Substitutions in a nanobody against a gammaproteobacterial lysozyme

The starting design is a nanobody (VHH) that sits against a lysozyme from Gammaproteobacteria, using its three CDR loops and part of its framework. All structures and binding effects here are computed rather than measured, and may be mistaken.

Target sequence: MRNIDTLIIHCSATPPNMDIGVTQIRDWHVNGNGWSDVGYHYVIRRNGSVEQGRPVERSGAHARGHNAASIAACLVGGVDGNQHPVSNFTKAQWSSLSALVDEILQDHGPLRVIGHRDVDPGKSCPCFDVGAWHGQA

Starting design: QVQLQESGGGLVQPGGSLRLSCAASGDIRKFMMLGWYRQSPGKQRELVATIFTGGGTFHVYSVKGRFTISRENAKNAWYLQMNSLKPEDTGVYYCHAARYGYDSSWGQGTQVTVSS

The two are predicted to dock like this:
């Protein structure tokens, strides 16, 4: 198992009525970017379903310079109908994110739980303050 | 960046059909998502349909079975075939292309009016 020290939360930057999952995101990454697989390890659909992406034992492709030591989870959503960043995740997604984070921390021990924007200045992804969210829970 | 121009809007009776076209000034294969949005009177702009790089499509529930998105890479264009039109489909339709997250381009919009 690669050494993992960080869990990085992303969003798909898609509007709330675009009910997609790992299949569509894999299409973007494989057919659009030419990657070998989807870049995220987990995808959380609008209905809260948690779908597995790339196997956790493999490095993701989601944050340049941070892939080797991180797990990535992606919330579907994060923009409004005008493509402006917004925290618009559903109650089911928040519940599933919380449960997924707890499971990952149980499986891998303490990890730094942060958002994409915490390691990439200029990004809005995942459109909320992950550290504040996780510390409050 | 890439400029987008819609065409094919107009006035149509309920039950009728229209075909919207979006022409891009550059190579559409670089975009992850090509889409159509609409803004109905008194509402916010909302997604109608998206076609992805690999050819997969997504249509919102209210248009599923009636509208079909398609793309033509050789012409740098994508389309929305709208059948069985209803008055609630009335609005300004915008084409949209996105590479990643917030890196996107919009068309100017074309009016679609469905009324007797």
């Amino acid at each position: 198992m690669r050494n993992i020290d960080t869990l990085i939360i992303h969003c798909s930057a898609t509007p709330p009525n675009m009910d997609i999952g790992v299949t569509q995101i894999r299409d973007w990454h494989v057919n659009g970017n030419g990657w070998s697989d989807v870049g995220y390890h987990y995808v959380i659909r609008r209905n809260g379903s948690v779908e597995q992406g790339r196997p956790v034992e493999r490095s993701g492709a989601h944050a340049r310079g941070h892939n080797a030591a991180s797990i990535a989870a992606c919330l579907v959503g994060g923009v409004d109908g005008n493509q402006h960043p917004v925290s618009n995740f559903t109650k089911a997604q928040w519940s599933s994110l919380s449960a997924l984070v707890d499971e990952i921390l149980q499986d891998h021990g303490p990890l730094r739980v942060i958002g994409h924007r915490d390691v990439d200045p200029g990004k809005s992804c995942p459109c909320f303050d992950v550290g504040a969210w996780h510390g409050q829970a | 960046q890439v400029q987008l121009q819609e065409s094919g809007g107009g006035l149509v009776q309920p039950g009728g059909s229209l075909r919207l076209s979006c022409a891009a000034s550059g190579d559409i294969r670089k975009f992850m998502m090509l889409g159509w949005y609409r803004q109905s009177p008194g509402k916010q702009r909302e997604l109608v349909a998206t076609i992805f790089t690999g050819g997969g499509t997504f249509h919102v529930y209210s248009v599923k079975g009636r509208f079909t998105i398609s793309r033509e890479n050789a012409k740098n264009a994508w389309y929305l075939q709208m059948n069985s039109l209803k008055p609630e489909d009335t609005g300004v339709y915008y084409c949209h292309a996105a590479r990643y997250g917030y890196d996107s381009s919009w068309g100017q919009g074309t009016q679609v009016t469905v009324s007797s």

Numbering is sequential along each chain, with no antibody scheme. In CDR1, Met32 and Met33 rest against target Trp28. In CDR2, Thr50 and Phe58 cover the target loop around Met18, while Phe52, Thr53 and Gly54 meet the helix carrying Gln24, Asp27 and Asn31. In CDR3, Tyr102 lies against target Ala13 and Val79. Framework Tyr37 hydrogen-bonds to target Gln83.

Each candidate is made from the baseline, meaning the best design so far, and compared with it.

1. What's the binding verdict on T50R/T53S? Prediction: Unfavorable, with much weaker binding. In the baseline's CDR2, Thr50 touches target Met18, and Thr53 touches target Asn31 and Gly32. The candidate cannot be placed reliably. A long, charged arginine may fit poorly beside the nonpolar methionine, but its effect cannot be separated from the serine's.

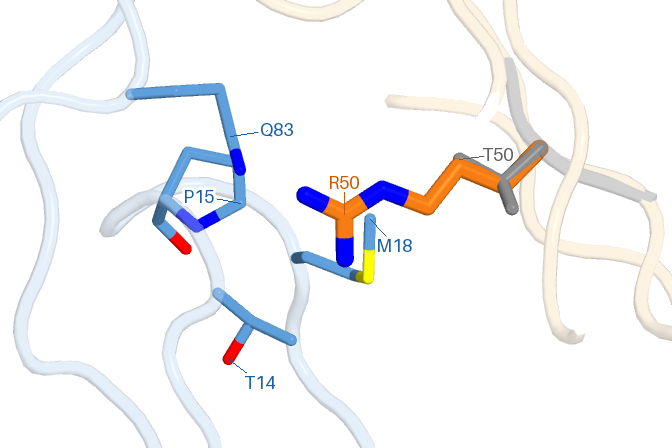
T50R laid onto the baseline's pose, with the old side chain gray, the new one orange and target Thr14, Pro15, Met18 and Gln83 blue. Here and below, any dashes link polar atoms that lie close in one sampled model; the text goes by what most predictions agree on, which may be fewer bonds.

2. Does S104Q tighten or loosen the modelled complex? Prediction: It loosens the complex. Ser104 in CDR3 only grazes target Gln83, whereas glutamine rests against it. However, binder Tyr37 loses target Pro15, and binder Tyr102 loses target Ala13 and Val79. The longer side chain may gain its contact by shifting its neighbours.

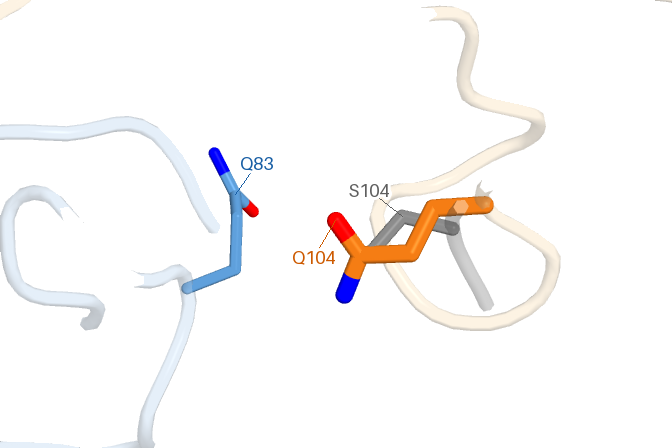
S104Q beside target Gln83.

3. Is the F58Y candidate at least as good as the baseline? Prediction: Yes, it roughly matches it. The ring stays on the target's Met18 loop, and tyrosine, with its added hydroxyl, hydrogen-bonds to the backbone of Asn17 and Asp19. Binder Tyr102 also gains a bond to the backbone of target Cys125. These bonds may only repay the cost of displacing water. The baseline stays.

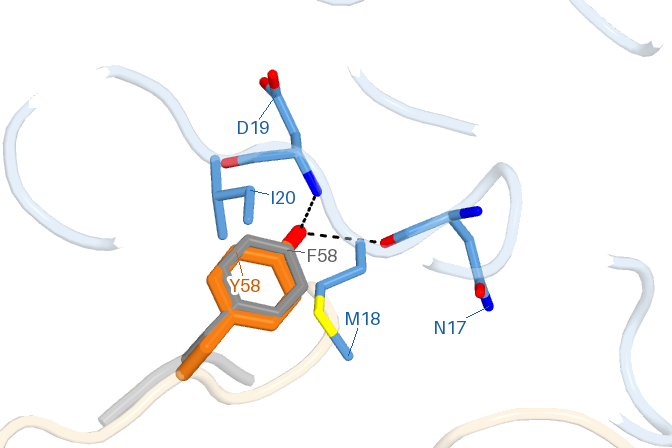
F58Y with target Asn17, Met18, Asp19 and Ile20.

4. Weaker or stronger: the binder with F58D? Prediction: Weaker. The ring that covers target Asn17, Met18 and Asp19 gives way to a short, negative side chain, and no dependable pose emerges. This baseline may rely on that packing too much to accept a carboxylate near Asp19 in its place.

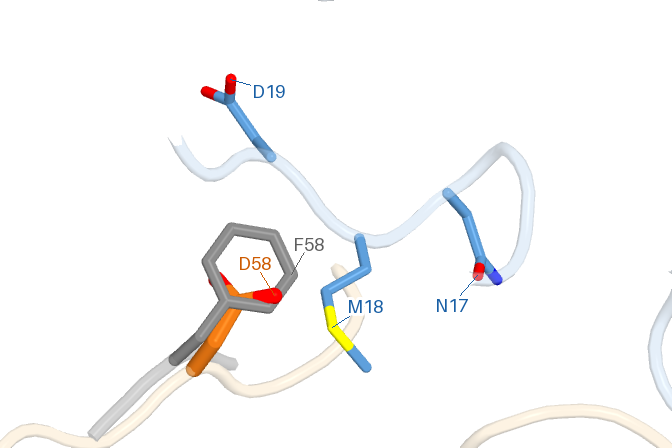
F58D with target Asn17, Met18 and Asp19.

5. Does G101Y make a better or a worse binder? Prediction: Neither; it stays comparable. Gly101 in CDR3 has no lasting contact. Tyrosine reaches target Ser12 and Ala13 and hydrogen-bonds to the backbone of Cys11, but binder Tyr102 loses its hold on Ala13. One contact seems to be traded for another, and the substitution is not kept.

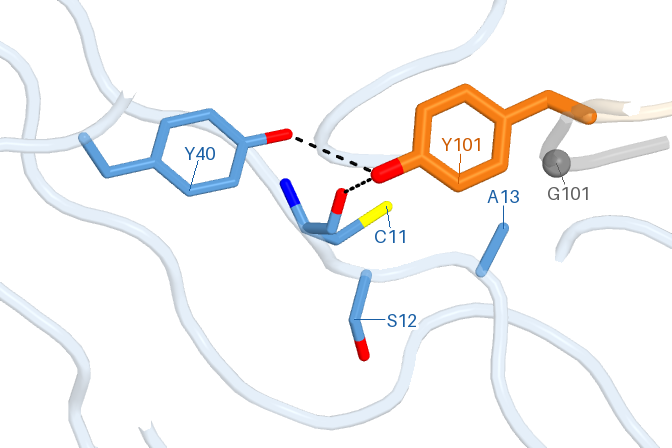
G101Y with target Cys11, Ser12, Ala13 and Tyr40.

6. If the baseline acquires M32I/G101M, which way does binding move? Prediction: Upward, most likely. In CDR1, Ile32 keeps the contact with target Trp28 and gives up Asn33. Met101 lies against target Ser12, Ala13 and Cys125, and framework Leu47 gains a backbone hydrogen bond to target Asn17. Flexible methionine plausibly fills space that glycine leaves empty, though neither substitution is tested alone. This candidate becomes the baseline.

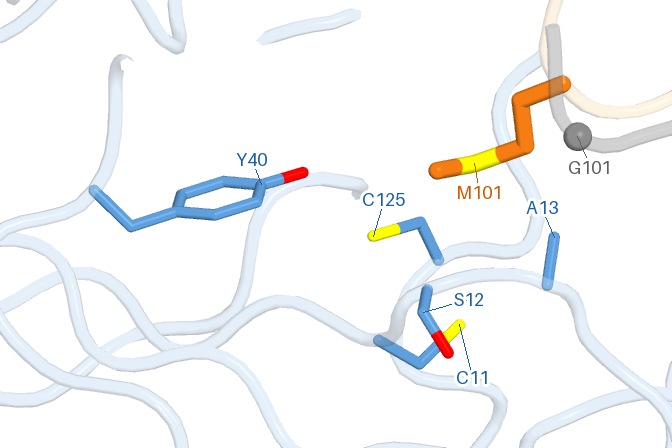
G101M with target Cys11, Ser12, Ala13, Tyr40 and Cys125.

7. What's the verdict on T53Q/F58P? Prediction: No real change in binding. Gln53 keeps target Gly32 but loses Asn31, and Pro58 keeps target Met18 and Ile20 but loses Asn17 and Asp19. Binder His59 and Tyr61 now bond to that loop, backbone to backbone, while binder Gly54 loses its bond to target Asp27. CDR2 appears to resettle with gains balancing losses, and neither substitution is kept.

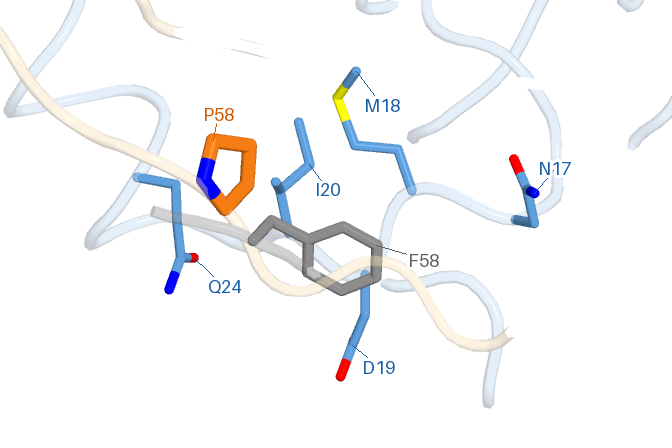
F58P with target Asn17, Met18, Asp19, Ile20 and Gln24.

8. Is the modelled complex tighter or looser with F58Y/A98K? Prediction: Tighter. Tyr58 again bonds to the backbone of target Asn17 and Asp19. In CDR3, where Ala98 makes no steady contact, lysine reaches far enough to hydrogen-bond to target Gln83 and the backbone of Ala13. Binder Tyr102 and Ser104 gain bonds to target Cys125 and Gln83, respectively. Since F58Y alone is neutral in the starting design, lysine is the likelier contributor, though the two may cooperate. Both enter the baseline.

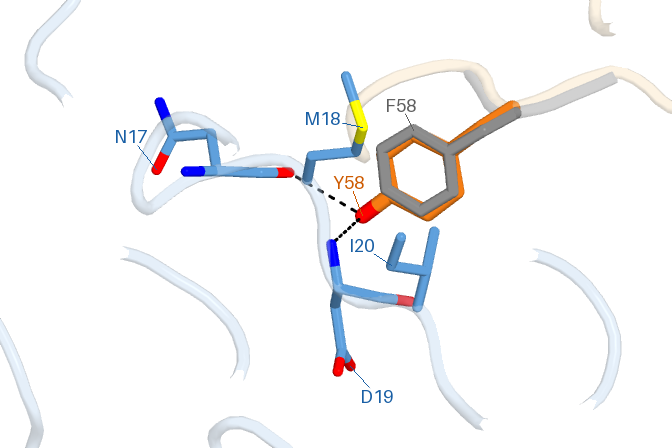
F58Y beside target Asn17, Met18, Asp19 and Ile20.

9. Does M101R meet the bar set by the baseline? Prediction: Yes, it comes out about level. Arginine keeps methionine's contact with target Ala13, touches Cys125, and hydrogen-bonds to Tyr40 and the backbone of Cys11. It also brings positive charge close to target Lys123, which may cancel those gains. Met101 stays.

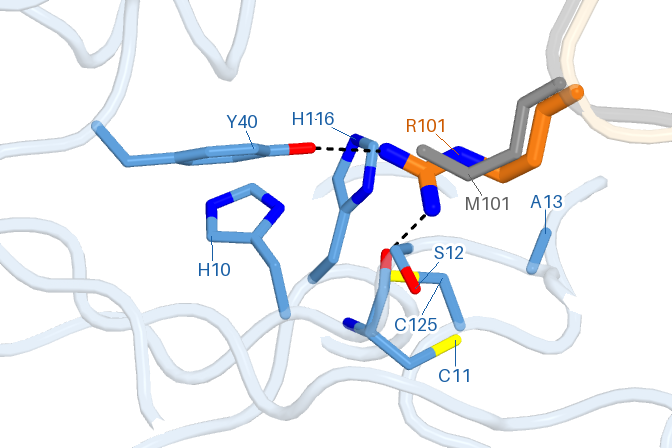
M101R with target residues including Cys11, Ala13, Tyr40 and Cys125.

10. Weaker or stronger: the binder with Y58H/Y102F? Prediction: Much weaker. In the baseline, Tyr58 bonds to the backbone of target Asn17 and Asp19, while Tyr102 sits among target Ala13, Pro85 and Cys125 and bonds to the Cys125 backbone. The candidate has no trustworthy pose. Phenylalanine lacks the hydroxyl, and histidine is shorter and more polar, so either substitution could contribute.

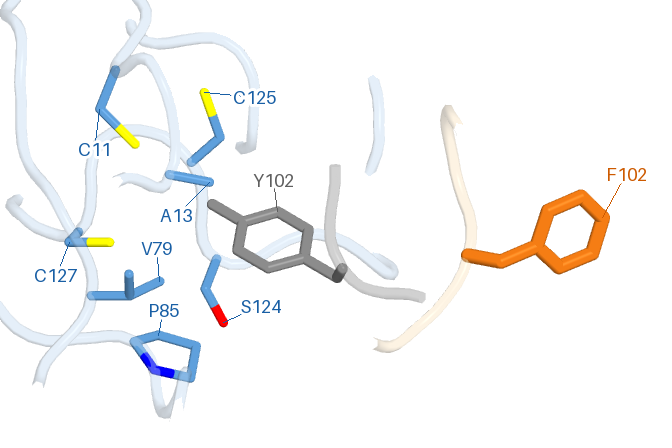
Y102F laid onto the baseline's pose, near target Ala13, Val79, Pro85 and Cys125.

11. Is the binder better or worse with G54L/Y102M? Prediction: Far worse. Gly54 in the baseline bonds through its backbone to target Asp27, and leucine may strain or crowd that part of CDR2. Methionine at 102 removes both the ring and the hydroxyl that face target Cys125. The candidate's placement is uncertain, and the two effects cannot be untangled.

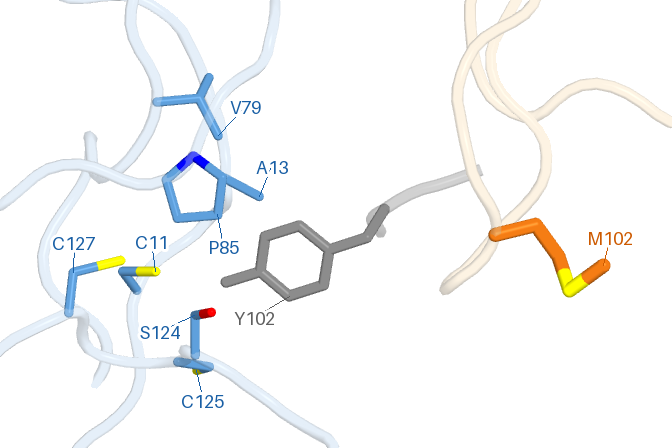
Y102M laid onto the baseline's pose, near target Ala13, Val79, Pro85 and Cys125.

12. Which direction does binding take with K98H? Prediction: Sharply downward. Lysine hydrogen-bonds to target Ala13 and Gln83, whereas histidine hardly reaches either. Binder Tyr102 also loses its contact with target Ala13 and its bond to Cys125, though it gains one to Ser124. Lysine's length and charged tip seem important for bridging these two target loops.

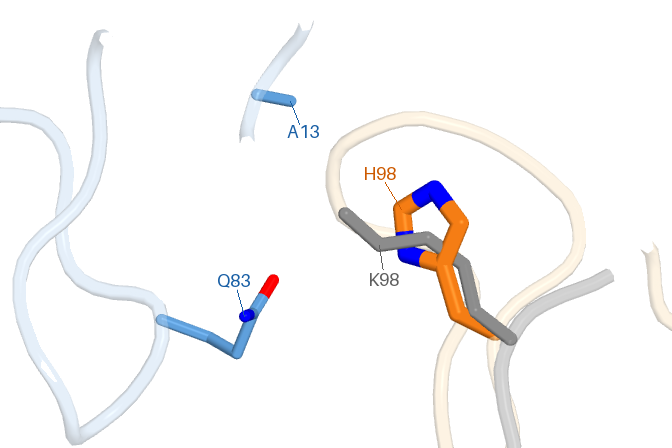
K98H with target Ala13 and Gln83.

13. What's the binding verdict on I32G? Prediction: Favorable, with stronger binding. Binder Ile32 leans on target Trp28, and glycine merely brushes it. In exchange, binder Lys98 settles against Trp28, binder Arg99 makes a backbone hydrogen bond to it, and binder Phe52 reaches target Asp27. Removing the branched side chain probably lets CDR3 approach the helix. The glycine joins the baseline.

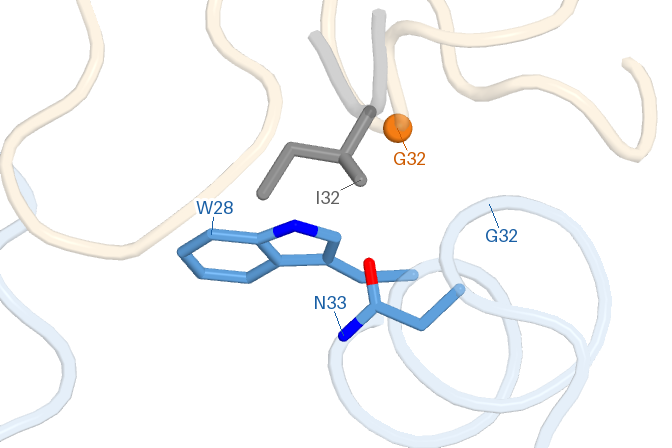
I32G in the binder, facing target Trp28, Gly32 and Asn33.

14. Does Y100H tighten or loosen the modelled complex? Prediction: Neither. Tyr100 in CDR3 only skims target Trp28 and Asn33, and histidine skims Trp28 alone. A few contacts elsewhere come and go, but this side chain appears to lie at the margin of the interface. The baseline keeps tyrosine.

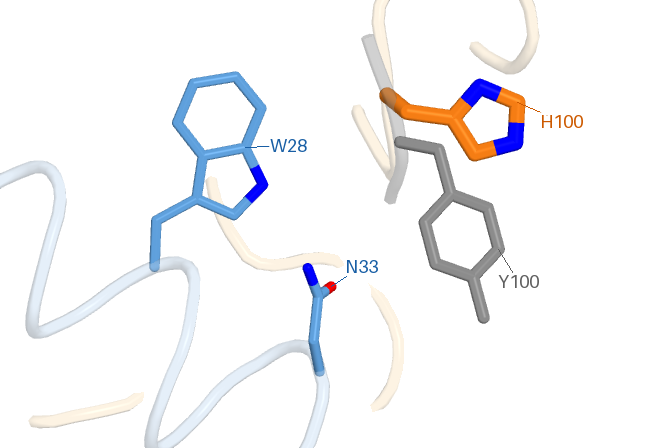
Y100H with target Trp28 and Asn33.

15. Is the Y102H candidate at least as good as the baseline? Prediction: No, it falls far short. Tyr102 nestles among target Ala13, Pro85, Lys123 and Cys125 and bonds to the Cys125 backbone. Histidine retains only a faint contact with Lys123, and binder Arg99 loses its bond to target Trp28. The smaller, more polar ring apparently can neither fill the site nor reach the backbone.

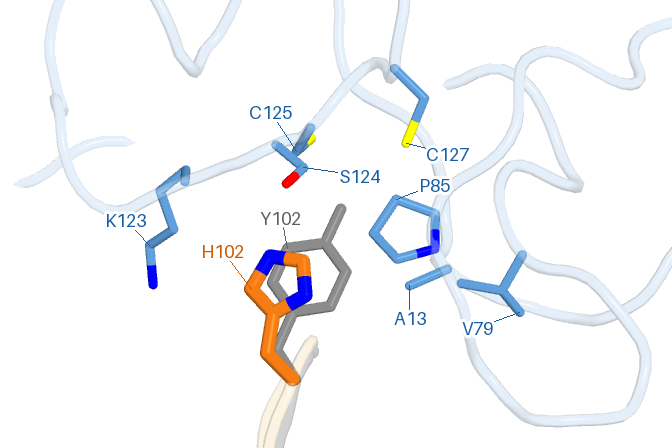
Y102H with target residues including Ala13, Pro85, Lys123 and Cys125.

16. Weaker or stronger: the binder with Y58F/M101G? Prediction: Weaker. Phe58 still covers the target's Met18 loop but makes no hydrogen bonds to it. Gly101 gives up target Ala13 and Cys125, and neighbouring Tyr102 loses target Ala13 and Lys123. Given the neutral result of candidate 3, losing methionine is the likelier cause, although it is not isolated here.

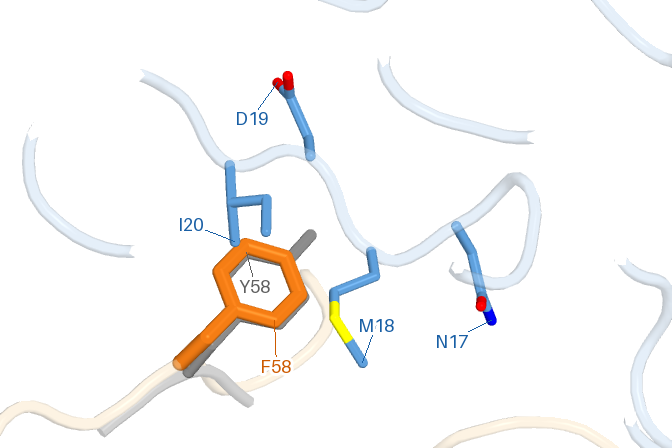
Y58F with target Asn17, Met18, Asp19 and Ile20.

17. Does F52L/S104T make a better or a worse binder? Prediction: A worse binder. Leu52 in CDR2 meets target Gln24 and Asp27 as phenylalanine does, and Thr104, like serine, only grazes target Gln83. The contacts do not explain the decline.

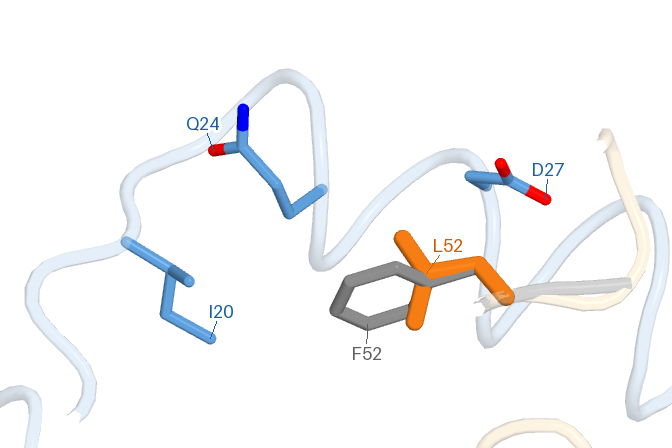
F52L with target Ile20, Gln24 and Asp27.

18. If the baseline acquires Y58D, which way does binding move? Prediction: Probably nowhere. Aspartate gives up tyrosine's hydrogen bonds and packing, keeping only light contact with target Asn17, Met18 and Asp19. The same residue fares worse in candidate 4, so the contacts since gained through CDR3 may make this position less critical. Tyr58 stays.

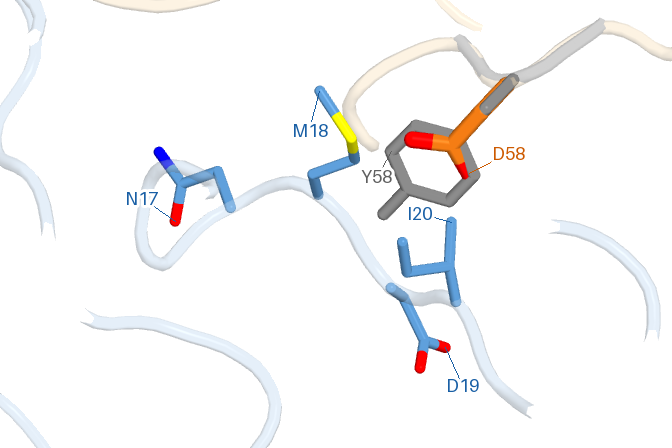
Y58D with target Asn17, Met18, Asp19 and Ile20.

The best design overall is candidate 13, which carries M32G/F58Y/A98K/G101M relative to the start. It is predicted to bind far better than the starting design, and its interface is modelled with confidence.

Final design: QVQLQESGGGLVQPGGSLRLSCAASGDIRKFGMLGWYRQSPGKQRELVATIFTGGGTYHVYSVKGRFTISRENAKNAWYLQMNSLKPEDTGVYYCHAKRYMYDSSWGQGTQVTVSS

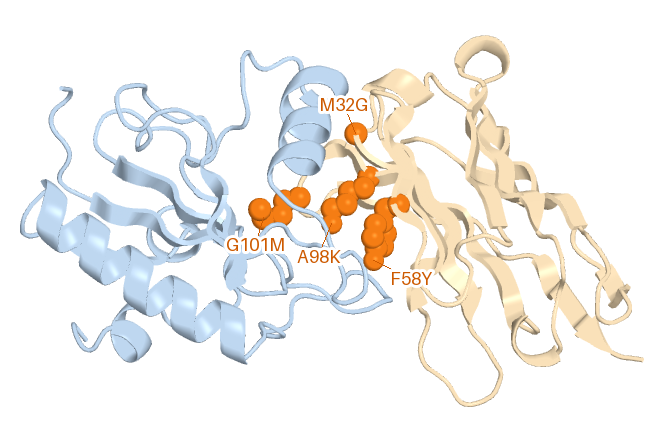
The whole final complex, with the target pale blue, the binder pale orange and the side chains that differ from the start as orange spheres.

Against this target, the predictions favor a CDR3 that combines packing with hydrogen bonds to the target's backbone. The clearest cases are a long lysine at 98, bridging target Ala13 and Gln83, and a tyrosine at 102, filling the site beside target Pro85 and Cys125. At 101, methionine and arginine serve about equally, both reaching target Ala13. At binder position 32, glycine is favored over isoleucine, apparently because it leaves room around target Trp28.

Binder Met33, Leu47 and Thr50 gather around target Met18, binder Phe52 to Gly54 line the helix, and framework Tyr37 bonds to target Gln83, though none of these is tested alone. Position 58 accepts tyrosine or phenylalanine, and even aspartate in the final design, while position 100 tolerates histidine.

The predictions argue against histidine at 98 or 102 and glutamine at 104. Paired substitutions also suggest caution with arginine at 50 and leucine at 52 or 54. Added hydrogen bonds alone often leave predicted binding unchanged, so weigh each new contact against what its neighbours lose.